A protein surface that mixes greasy side chains with charged ones poses an awkward chemical problem: a binder has to cover the first kind without stranding the second away from water. Here the surface belonged to the biotin carboxyl carrier protein of acetyl-CoA carboxylase from Pediococcus argentinicus, and the candidate was a 64-residue minibinder. All structures and binding outcomes here were computed, and none came from an assay.

The target sequence: MGLIMDSKEIEHLLGLIEKSSLKKFKMQDGDFKLSVQKQDQKSGSGIEQPTSIPENTNIDVVESENLVEIKAPFVGVSYLAPSEDQPAYKKVGDSVKEGEIVCLIEAMKMFNEVKSPISGFVEEVLVESGQLVEFDQPIMKVRLSK

The starting binder: SRRRMRRALREYMEFALRQFARRHGITDPFEIELWRVVMRLQLRRYMRRGLIRFPGFDDDDDDQ

Predicted structure:
């Protein structure tokens, strides 16, 4: 799967970051993460961020960093179930696998299925059926499995 | 039709960008353009991975 931005897109993005007044920029899309930071040349760079290869020897800390938000990729009205008469696609405590439907977003007079970009267990549902959601608004939190 | 859906999607994405910028107080035109690029890339990734679908737009083979 070619999921990586091509080099021209990366260069364009970096150019915009450079021209902006931002000092930091981060984006994340499931397991893909881009982090850019502009810093002075002082030798006392005090922050070693482990720009790690994602390697979680993870532990059972309940509120740990292994919670990931599924965010609305588009603006519209969210619905947690396929219809009023049916149970929600996912509830707190349910497992979810990458590719499973987690909600609908009604936009452009159509219902658009949104599928999870990750696998894990639903920790929290952050929206209600009928709620307007905006771009990048968290819909639910998922605790990564393993 | 697919062409009409693409235009509708583009217009909706511009609406979403304006709402996002308003909500976050973003007025720097370079930052606004940055977020436009990010929004487009993220949606493209979702569509290519099959994580969001627009019926009639994203058929099996670019439905003619």
């Amino acid at each position: 799967m070619g999921l990586i931005m091509d080099s021209k897109e990366i260069e364009h993005l970096l150019g915009l970051i450079e021209k902006s007044s931002l000092k930091k920029f981060k984006m994340q899309d499931g397991d893909f993460k881009l982090s850019v930071q502009k810093q002075d040349q002082k030798s006392g760079s005090g922050i070693e961020q482990p720009t790690s290869i994602p390697e979680n020897t993870n532990i059972d800390v309940v509120e740990s960093e292994n919670l990931v938000e599924i965010k609305a990729p588009f603006v519209g009205v969210s619905y947690l179930a396929p219809s009023e008469d049916q149970p929600a696609y996912k509830k707190v405590g349910d497992s979810v696998k990458e590719g499973e439907i987690v909600c609908l977003i009604e936009a452009m007079k159509m219902f658009n299925e949104v599928k999870s970009p990750i696998s894990g267990f639903v920790e929290e549902v952050l929206v209600e059926s009928g709620q307007l959601v905006e771009f990048d608004q968290p819909i639910m939190k998922v605790r990564l499995s393993k | 039709s697919r062409r009409r859906m693409r235009r509708a999607l583009r217009e909706y994405m511009e609406f979403a960008l304006r709402q996002f910028a308003r909500r976050h107080g973003i007025t720097d035109p370079f930052e606004i353009e940055l977020w436009r690029v990010v929004m487009r890339l993220q949606l493209r990734r979702y569509m290519r991975r099959g994580l969001i679908r627009f019926p009639g737009f994203d058929d099996d083979d670019d439905d003619q």

This first incumbent had no reliable pose on the target. Every replacement was made in the binder, and each mutant was compared with the incumbent, the best design up to that point.

The first mutant, Ala8Leu with Leu51Tyr, left predicted binding about where it was. Larger side chains in the first helix and the tail loop gave no dependable pose, so there were no contacts to interpret.

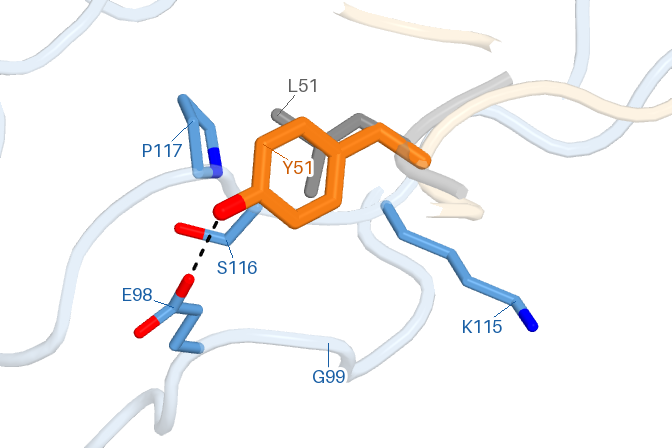
Leu51Tyr near target Lys115, Ser116 and Pro117, with the old side chain gray, the new one orange and target residues blue. Here and below, any dashes link polar atoms that lie close in one sampled model; only those that persist from model to model count as bonds in the text.

Arg23His was also neutral in the calculation. The histidine, in the first helix, lay against target Glu134 and hydrogen-bonded to it, but this did not displace the incumbent.

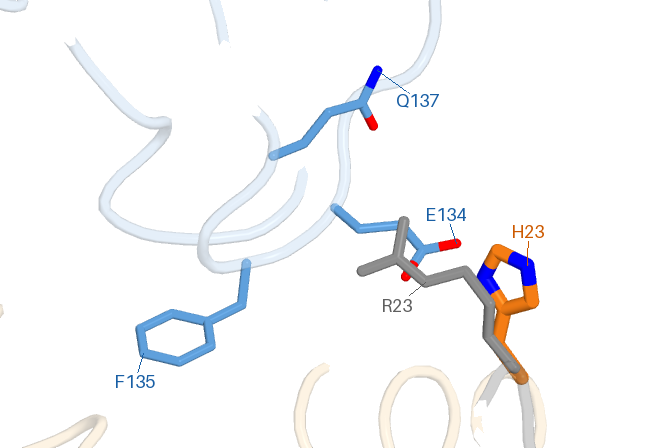
Arg23His near target Glu134, Phe135 and Gln137.

Glu33Leu with Pro55Val brought a predicted loss. It removed a charge from the second helix and a rigid ring from the tail, but with neither design convincingly docked, the cause remained unclear.

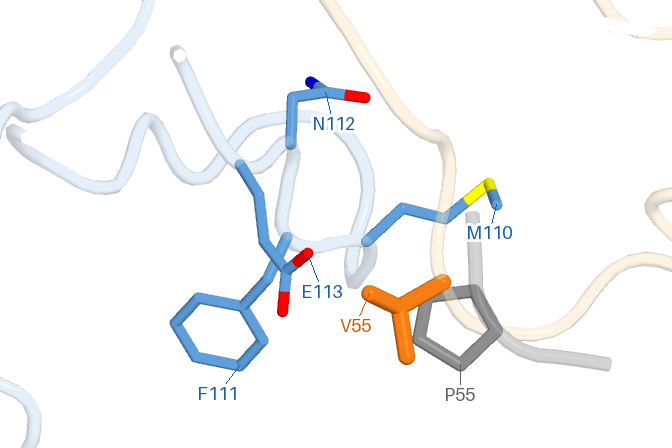
Pro55Val near target Met110, Phe111 and Asn112.

The calculation disfavored Glu33Lys with Leu51Ile. Again the pose was uncertain, and I could not separate the charge reversal from the change in branching.

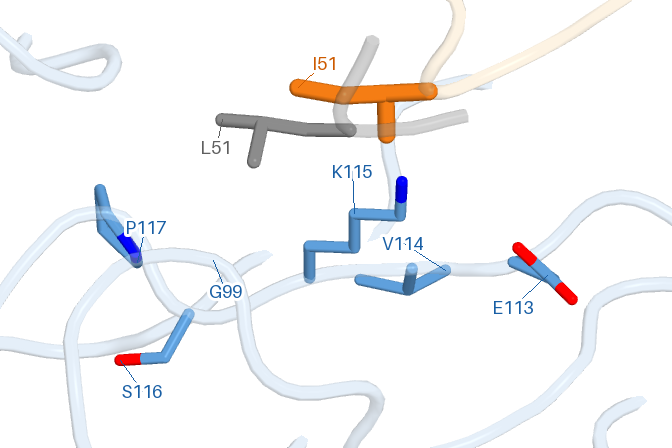
Leu51Ile near target Val114, Lys115 and Pro117.

For Phe30Ala with Val38Ile, the predicted effect was negligible. Dropping a ring and adding a methyl group in the second helix still left the binder without a settled position.

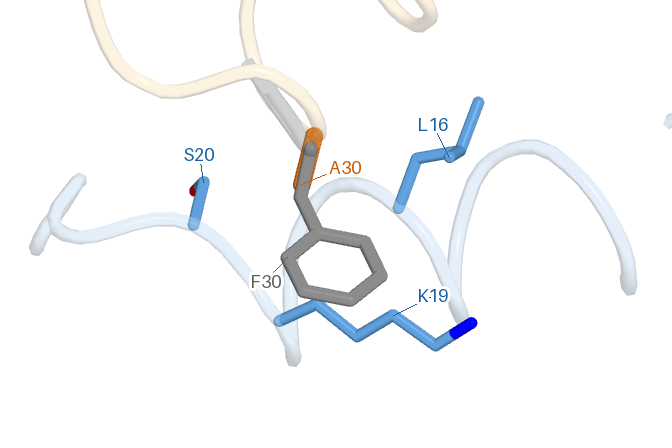
Phe30Ala near target Leu16, Lys19 and Ser20.

Gln42Ile produced a predicted gain and became the incumbent. The binder now had a credible pose, with this second-helix isoleucine nestled against target Met27 and Phe135. An amide is costly to bury between a thioether and an aromatic ring, so a hydrocarbon probably suited the spot better. Since the replacement came alone, it could take the credit.

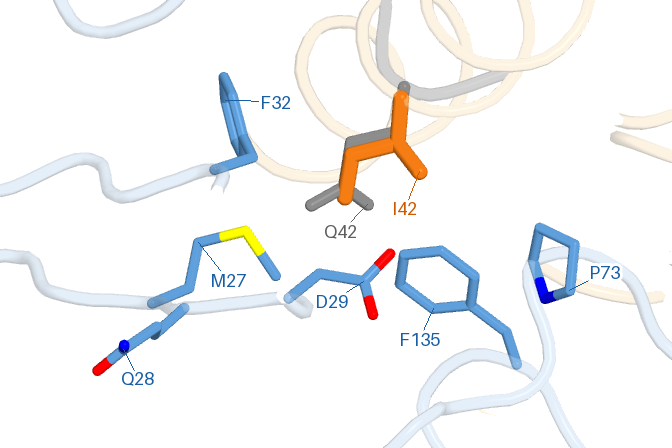
Gln42Ile near target Met27, Asp29, Pro73 and Phe135.

Leu41Asn with Phe54Ile made little predicted difference. Leu41 had only grazed target Glu9 and Leu13, and asparagine still brushed Glu9. In the tail, isoleucine traded the ring's contacts with target Phe74, Met108 and Asn112 for Met110, while binder Arg45 lost its salt bridge to target Asp31. The incumbent stayed.

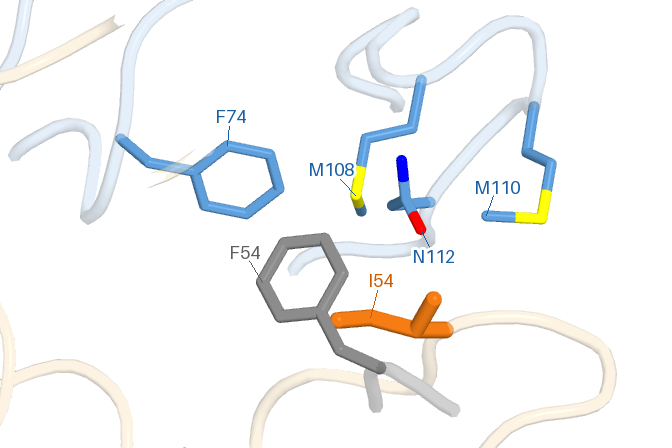
Phe54Ile near target Phe74, Met108, Met110 and Asn112.

Glu33Ile with Ile52Ser was expected to reduce affinity sharply. Glu33 had rested on target Leu16 and Ile52 on target Asn112, and now the pose itself became unreliable. Serine may have been too small and polar to hold the tail down, though every mutant that had removed Glu33 also fared poorly.

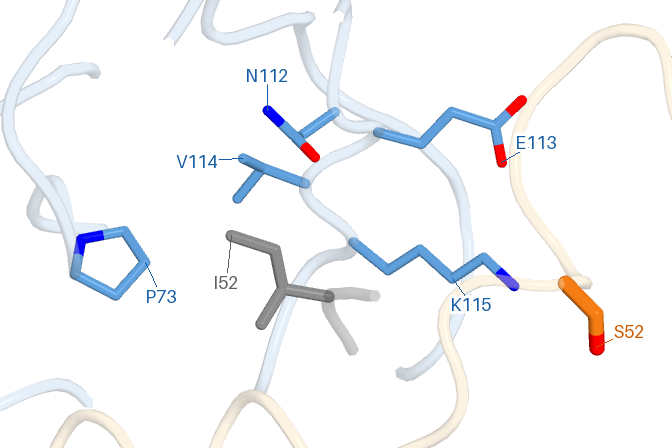
Ile52Ser, overlaid on the incumbent's pose, near target Asn112, Glu113 and Val114.

Gln19Arg with Phe30Tyr was favored by the calculation, and both were carried forward. Gln19 had made no lasting contact from the first helix, whereas arginine reached target Glu134 and formed a salt bridge. Tyrosine kept phenylalanine's place against target Lys19 and Ser20. Elsewhere, binder Arg44 gained a hydrogen bond to the backbone of target Ile4, and binder Val37 left target His12. The new charge pair was a plausible explanation, although neither replacement was tested alone.

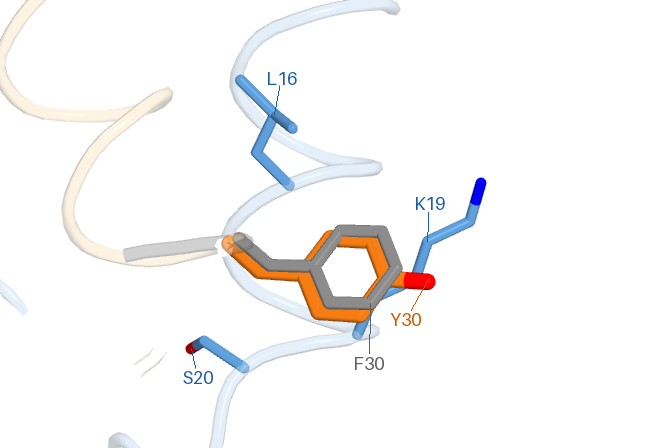
Phe30Tyr near target Leu16, Lys19 and Ser20.

With Pro55Ile, the predicted effect was strongly negative. Proline had sat on target Met110; isoleucine instead lay against target Phe111 and made a backbone hydrogen bond to it, while binder Leu9 lost target Met108. Proline's rigidity may have kept the tail in register. A new hydrogen bond was evidently no guarantee of a better interface.

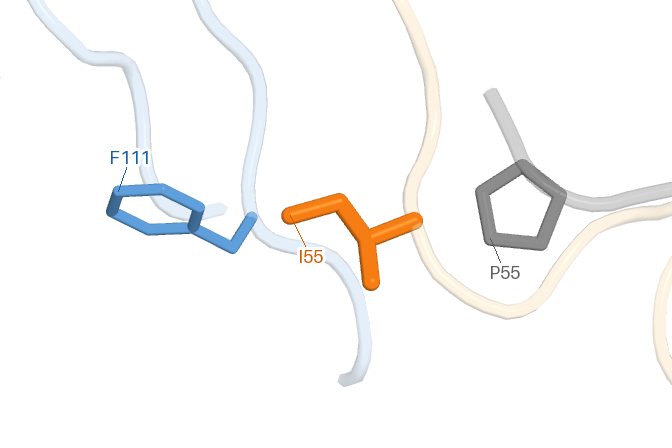
Pro55Ile near target Phe111, with the incumbent overlaid on the mutant's pose.

Tyr30Ile with Leu34His gave a large predicted loss. Leu34 had fitted among target Leu13, Ile17 and Phe25, whereas histidine met Leu22 and Phe25 and hydrogen-bonded to the Lys26 backbone. Ile30 gave up target Lys19 and Ser20 and only skimmed Leu22, and binder Asp28 lost its hydrogen bonds to target Ser21. I inferred that a polar ring suited this oily cluster poorly, but both replacements could have driven the shift.

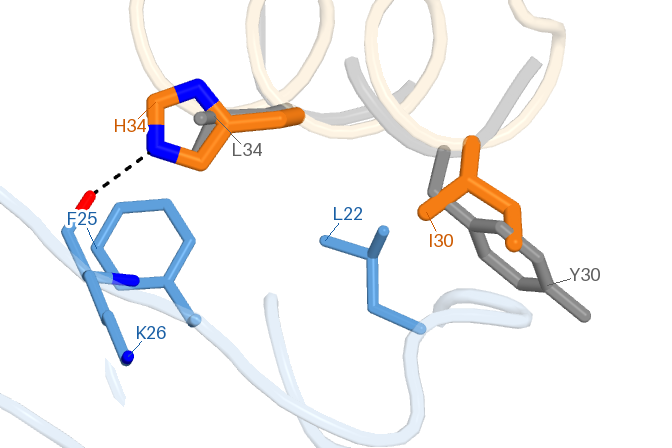
Leu34His and Tyr30Ile near target Leu22, Phe25 and Lys26, with the incumbent overlaid on the mutant's pose.

Asp28Glu with Leu41Ile was a computed draw and was not kept. The longer acid, in the loop between the helices, preserved the hydrogen bonds to target Ser21, and isoleucine lay on target Met5 as leucine had. Similar chemistry appeared to do similar work.

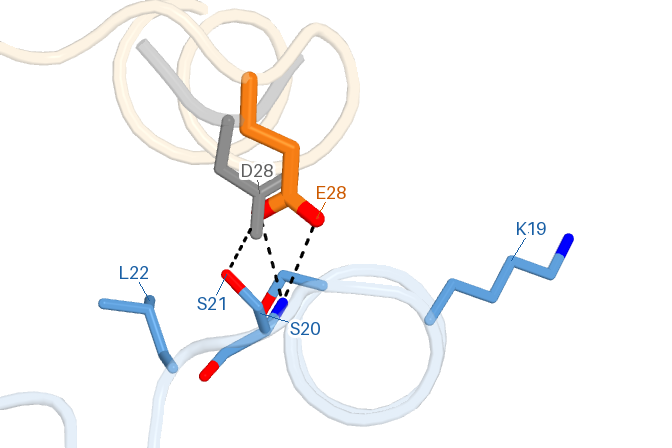
Asp28Glu near target Ser20 and Ser21.

The calculation heavily disfavored Arg44Asn with Leu51Glu, which left no trustworthy pose. Arg44 had paired with target Glu9 and bonded to the Ile4 backbone, a job for which asparagine was short and uncharged. Leu51 had covered target Lys115 and Pro117 while hydrogen-bonding to Lys115, backbone to backbone. Glutamate could make that same bond in principle, but offered less nonpolar surface. Either change might have been decisive.

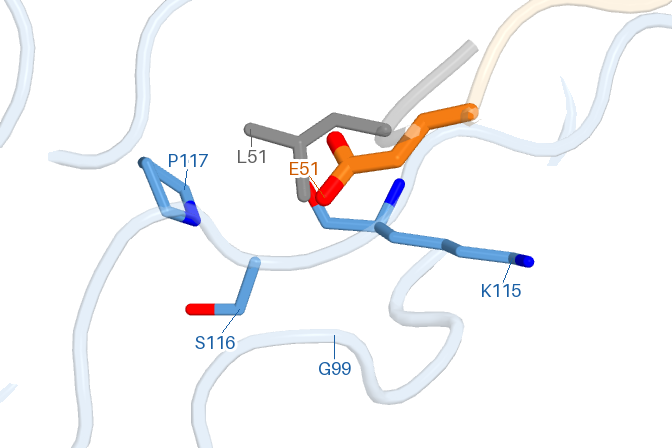
Leu51Glu, overlaid on the incumbent's pose, near target Lys115, Ser116 and Pro117.

Met13Gln with Glu31Gly had a positive predicted effect and took over as incumbent. Position 13 had no persistent target contact before or after. Glu31 had pressed against target Leu22, whereas glycine only brushed Leu22 and Ser20. Binder Val37 gained target His12 and Leu13, while Arg44 lost its bond to target Ile4 and Arg45 lost target Asp31 and Phe32. Removing a charge beside a leucine may have let the second helix settle, but the contacts did not clearly explain the result.

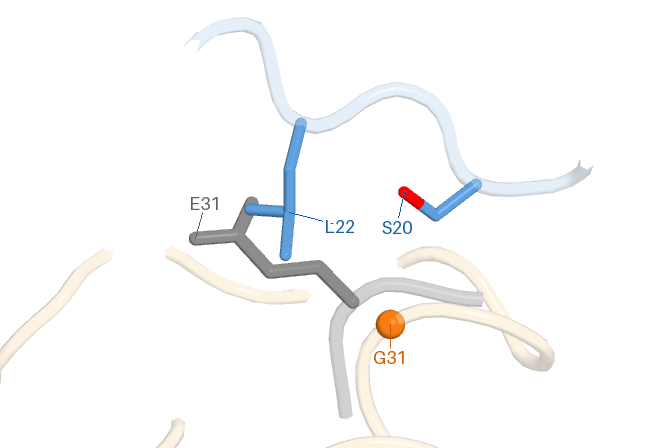
Glu31Gly near target Ser20 and Leu22.

A steep predicted loss followed Arg49Val with Ile52Trp. At the end of the second helix, Arg49 had formed a salt bridge with target Glu98 and a hydrogen bond to the Pro117 backbone; valine could do neither. Tryptophan kept target Phe74 and Asn112, exchanging Val114 for Pro73 and Ile105, while binder Met5 and Val38 lost target Met110 and Leu13, respectively. The missing charge, the added bulk or both may have disturbed the fit.

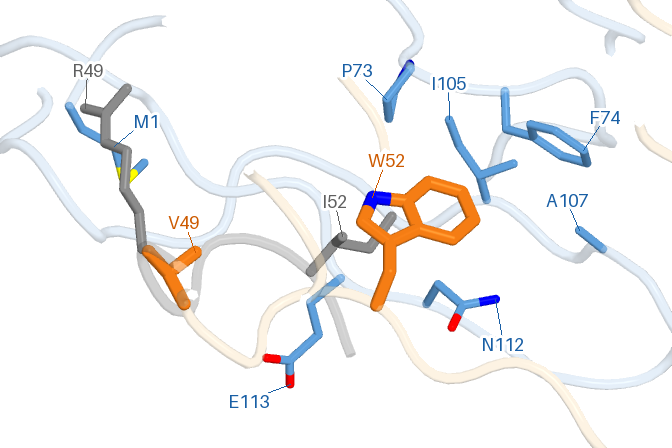
Ile52Trp and Arg49Val near target Met1, Pro73, Phe74, Ile105 and Asn112.

Ile42Thr with Asp59Pro was expected to leave affinity essentially unchanged, so the incumbent remained. Threonine retained target Phe135 and picked up Pro73 in place of Met27 and Asp29, while position 59 stayed clear of the target. A compact, branched side chain seemed adequate at 42, even with a hydroxyl.

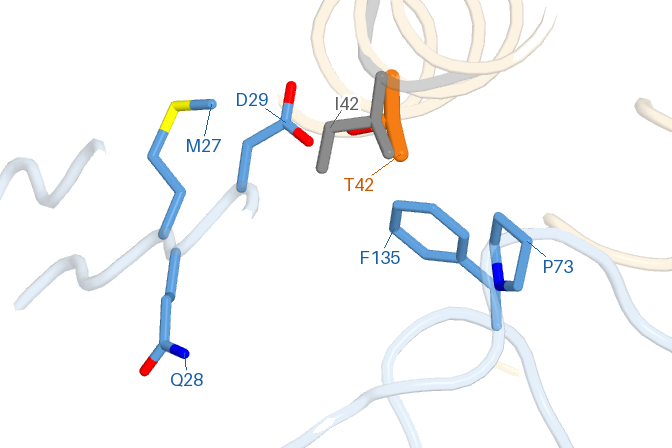
Ile42Thr near target Met27, Asp29, Pro73 and Phe135.

Arg45Val with Leu51Gln was expected to reduce affinity greatly, and no dependable pose survived. Arg45 had bridged to target Asp29 and bonded to the Ile4 backbone, polar roles beyond valine. Glutamine again put a polar group where Leu51 had covered target Lys115 and Pro117. The two effects could not be separated.

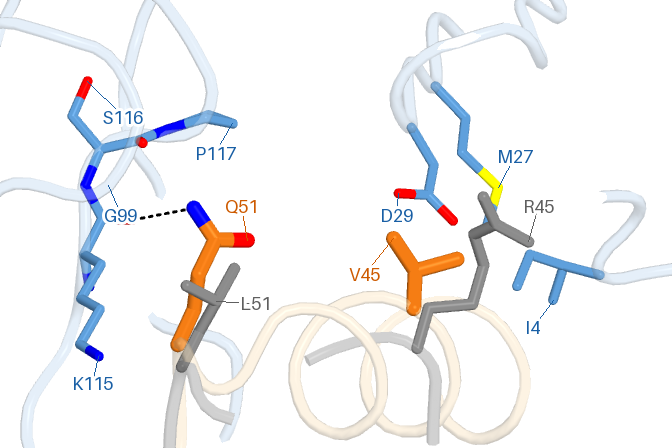
Leu51Gln and Arg45Val near target Ile4, Asp29, Lys115 and Pro117.

Arg45Ser with Asp59Pro was expected to enhance affinity, and both replacements were kept. Serine hydrogen-bonded to target Asp29, and neighboring arginines took on the old duties: binder Arg49 formed a salt bridge with Asp29, and Arg44 regained the Ile4 backbone. Pro59 still made no lasting contact. A small hydroxyl may have made room while satisfying the acid, which valine could not do, although serine was never tested alone.

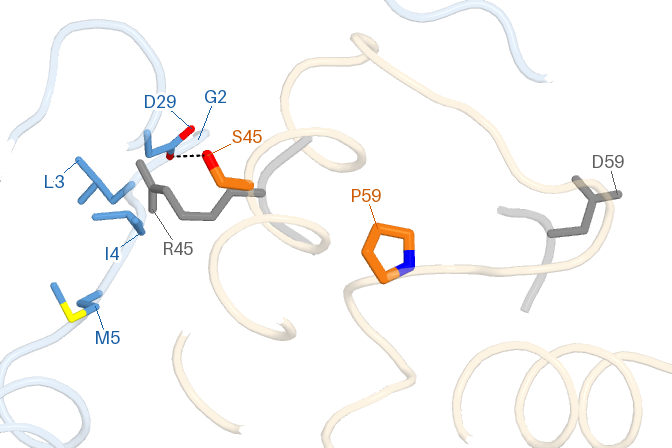
Arg45Ser and Asp59Pro, with target Ile4, Met5 and Asp29 drawn.

Leu9Arg was disfavored by the calculation. Both side chains reached from the first helix to target Met108, but the mutant lost the contact between binder Ile52 and target Asn112. A charged group was probably a poorer neighbor for methionine than leucine had been.

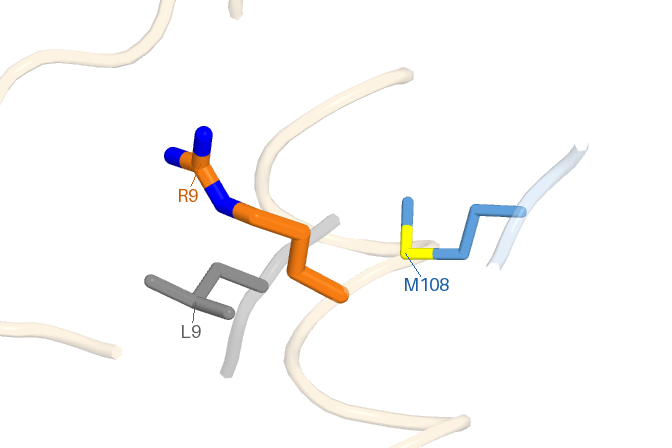
Leu9Arg near target Met108.

The best design overall therefore carried Met13Gln, Gln19Arg, Phe30Tyr, Glu31Gly, Gln42Ile, Arg45Ser and Asp59Pro. It represented a large predicted gain over the start and had a confidently modelled interface.

Its sequence: SRRRMRRALREYQEFALRRFARRHGITDPYGIELWRVVMRLILRSYMRRGLIRFPGFDPDDDDQ

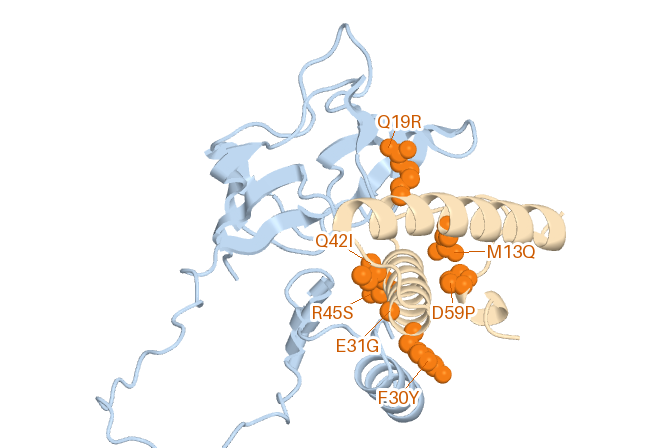
The final complex, with the target pale blue, the binder pale orange and the side chains that differ from the start as orange spheres.

So what did this target want? The predictions favored a largely nonpolar face on the binder's second helix, with Leu34 and Val38 against target Leu13 and Phe25, and a compact, branched residue at 42 against Phe135. They favored leucine at binder position 9 on target Met108, and a tail that kept Leu51 on Pro117, Ile52 on Phe74 and Pro55 on Met110.

Around those patches, the favored design answered the target's acids with Arg19 at Glu134, Arg44 at Glu9, Arg49 at Glu98 and Asp29, and a small hydroxyl at 45. It also placed an acid at 28 by target Ser21 and an aromatic ring at 30 by target Lys19.

The clearest things to avoid were arginine at binder position 9 and isoleucine in place of Pro55. More tentatively, because the evidence came from paired replacements, the predictions argued against histidine at 34, glutamate or glutamine at 51, a much smaller or larger residue at 52, and the removal of Glu33, Arg44 or Arg49.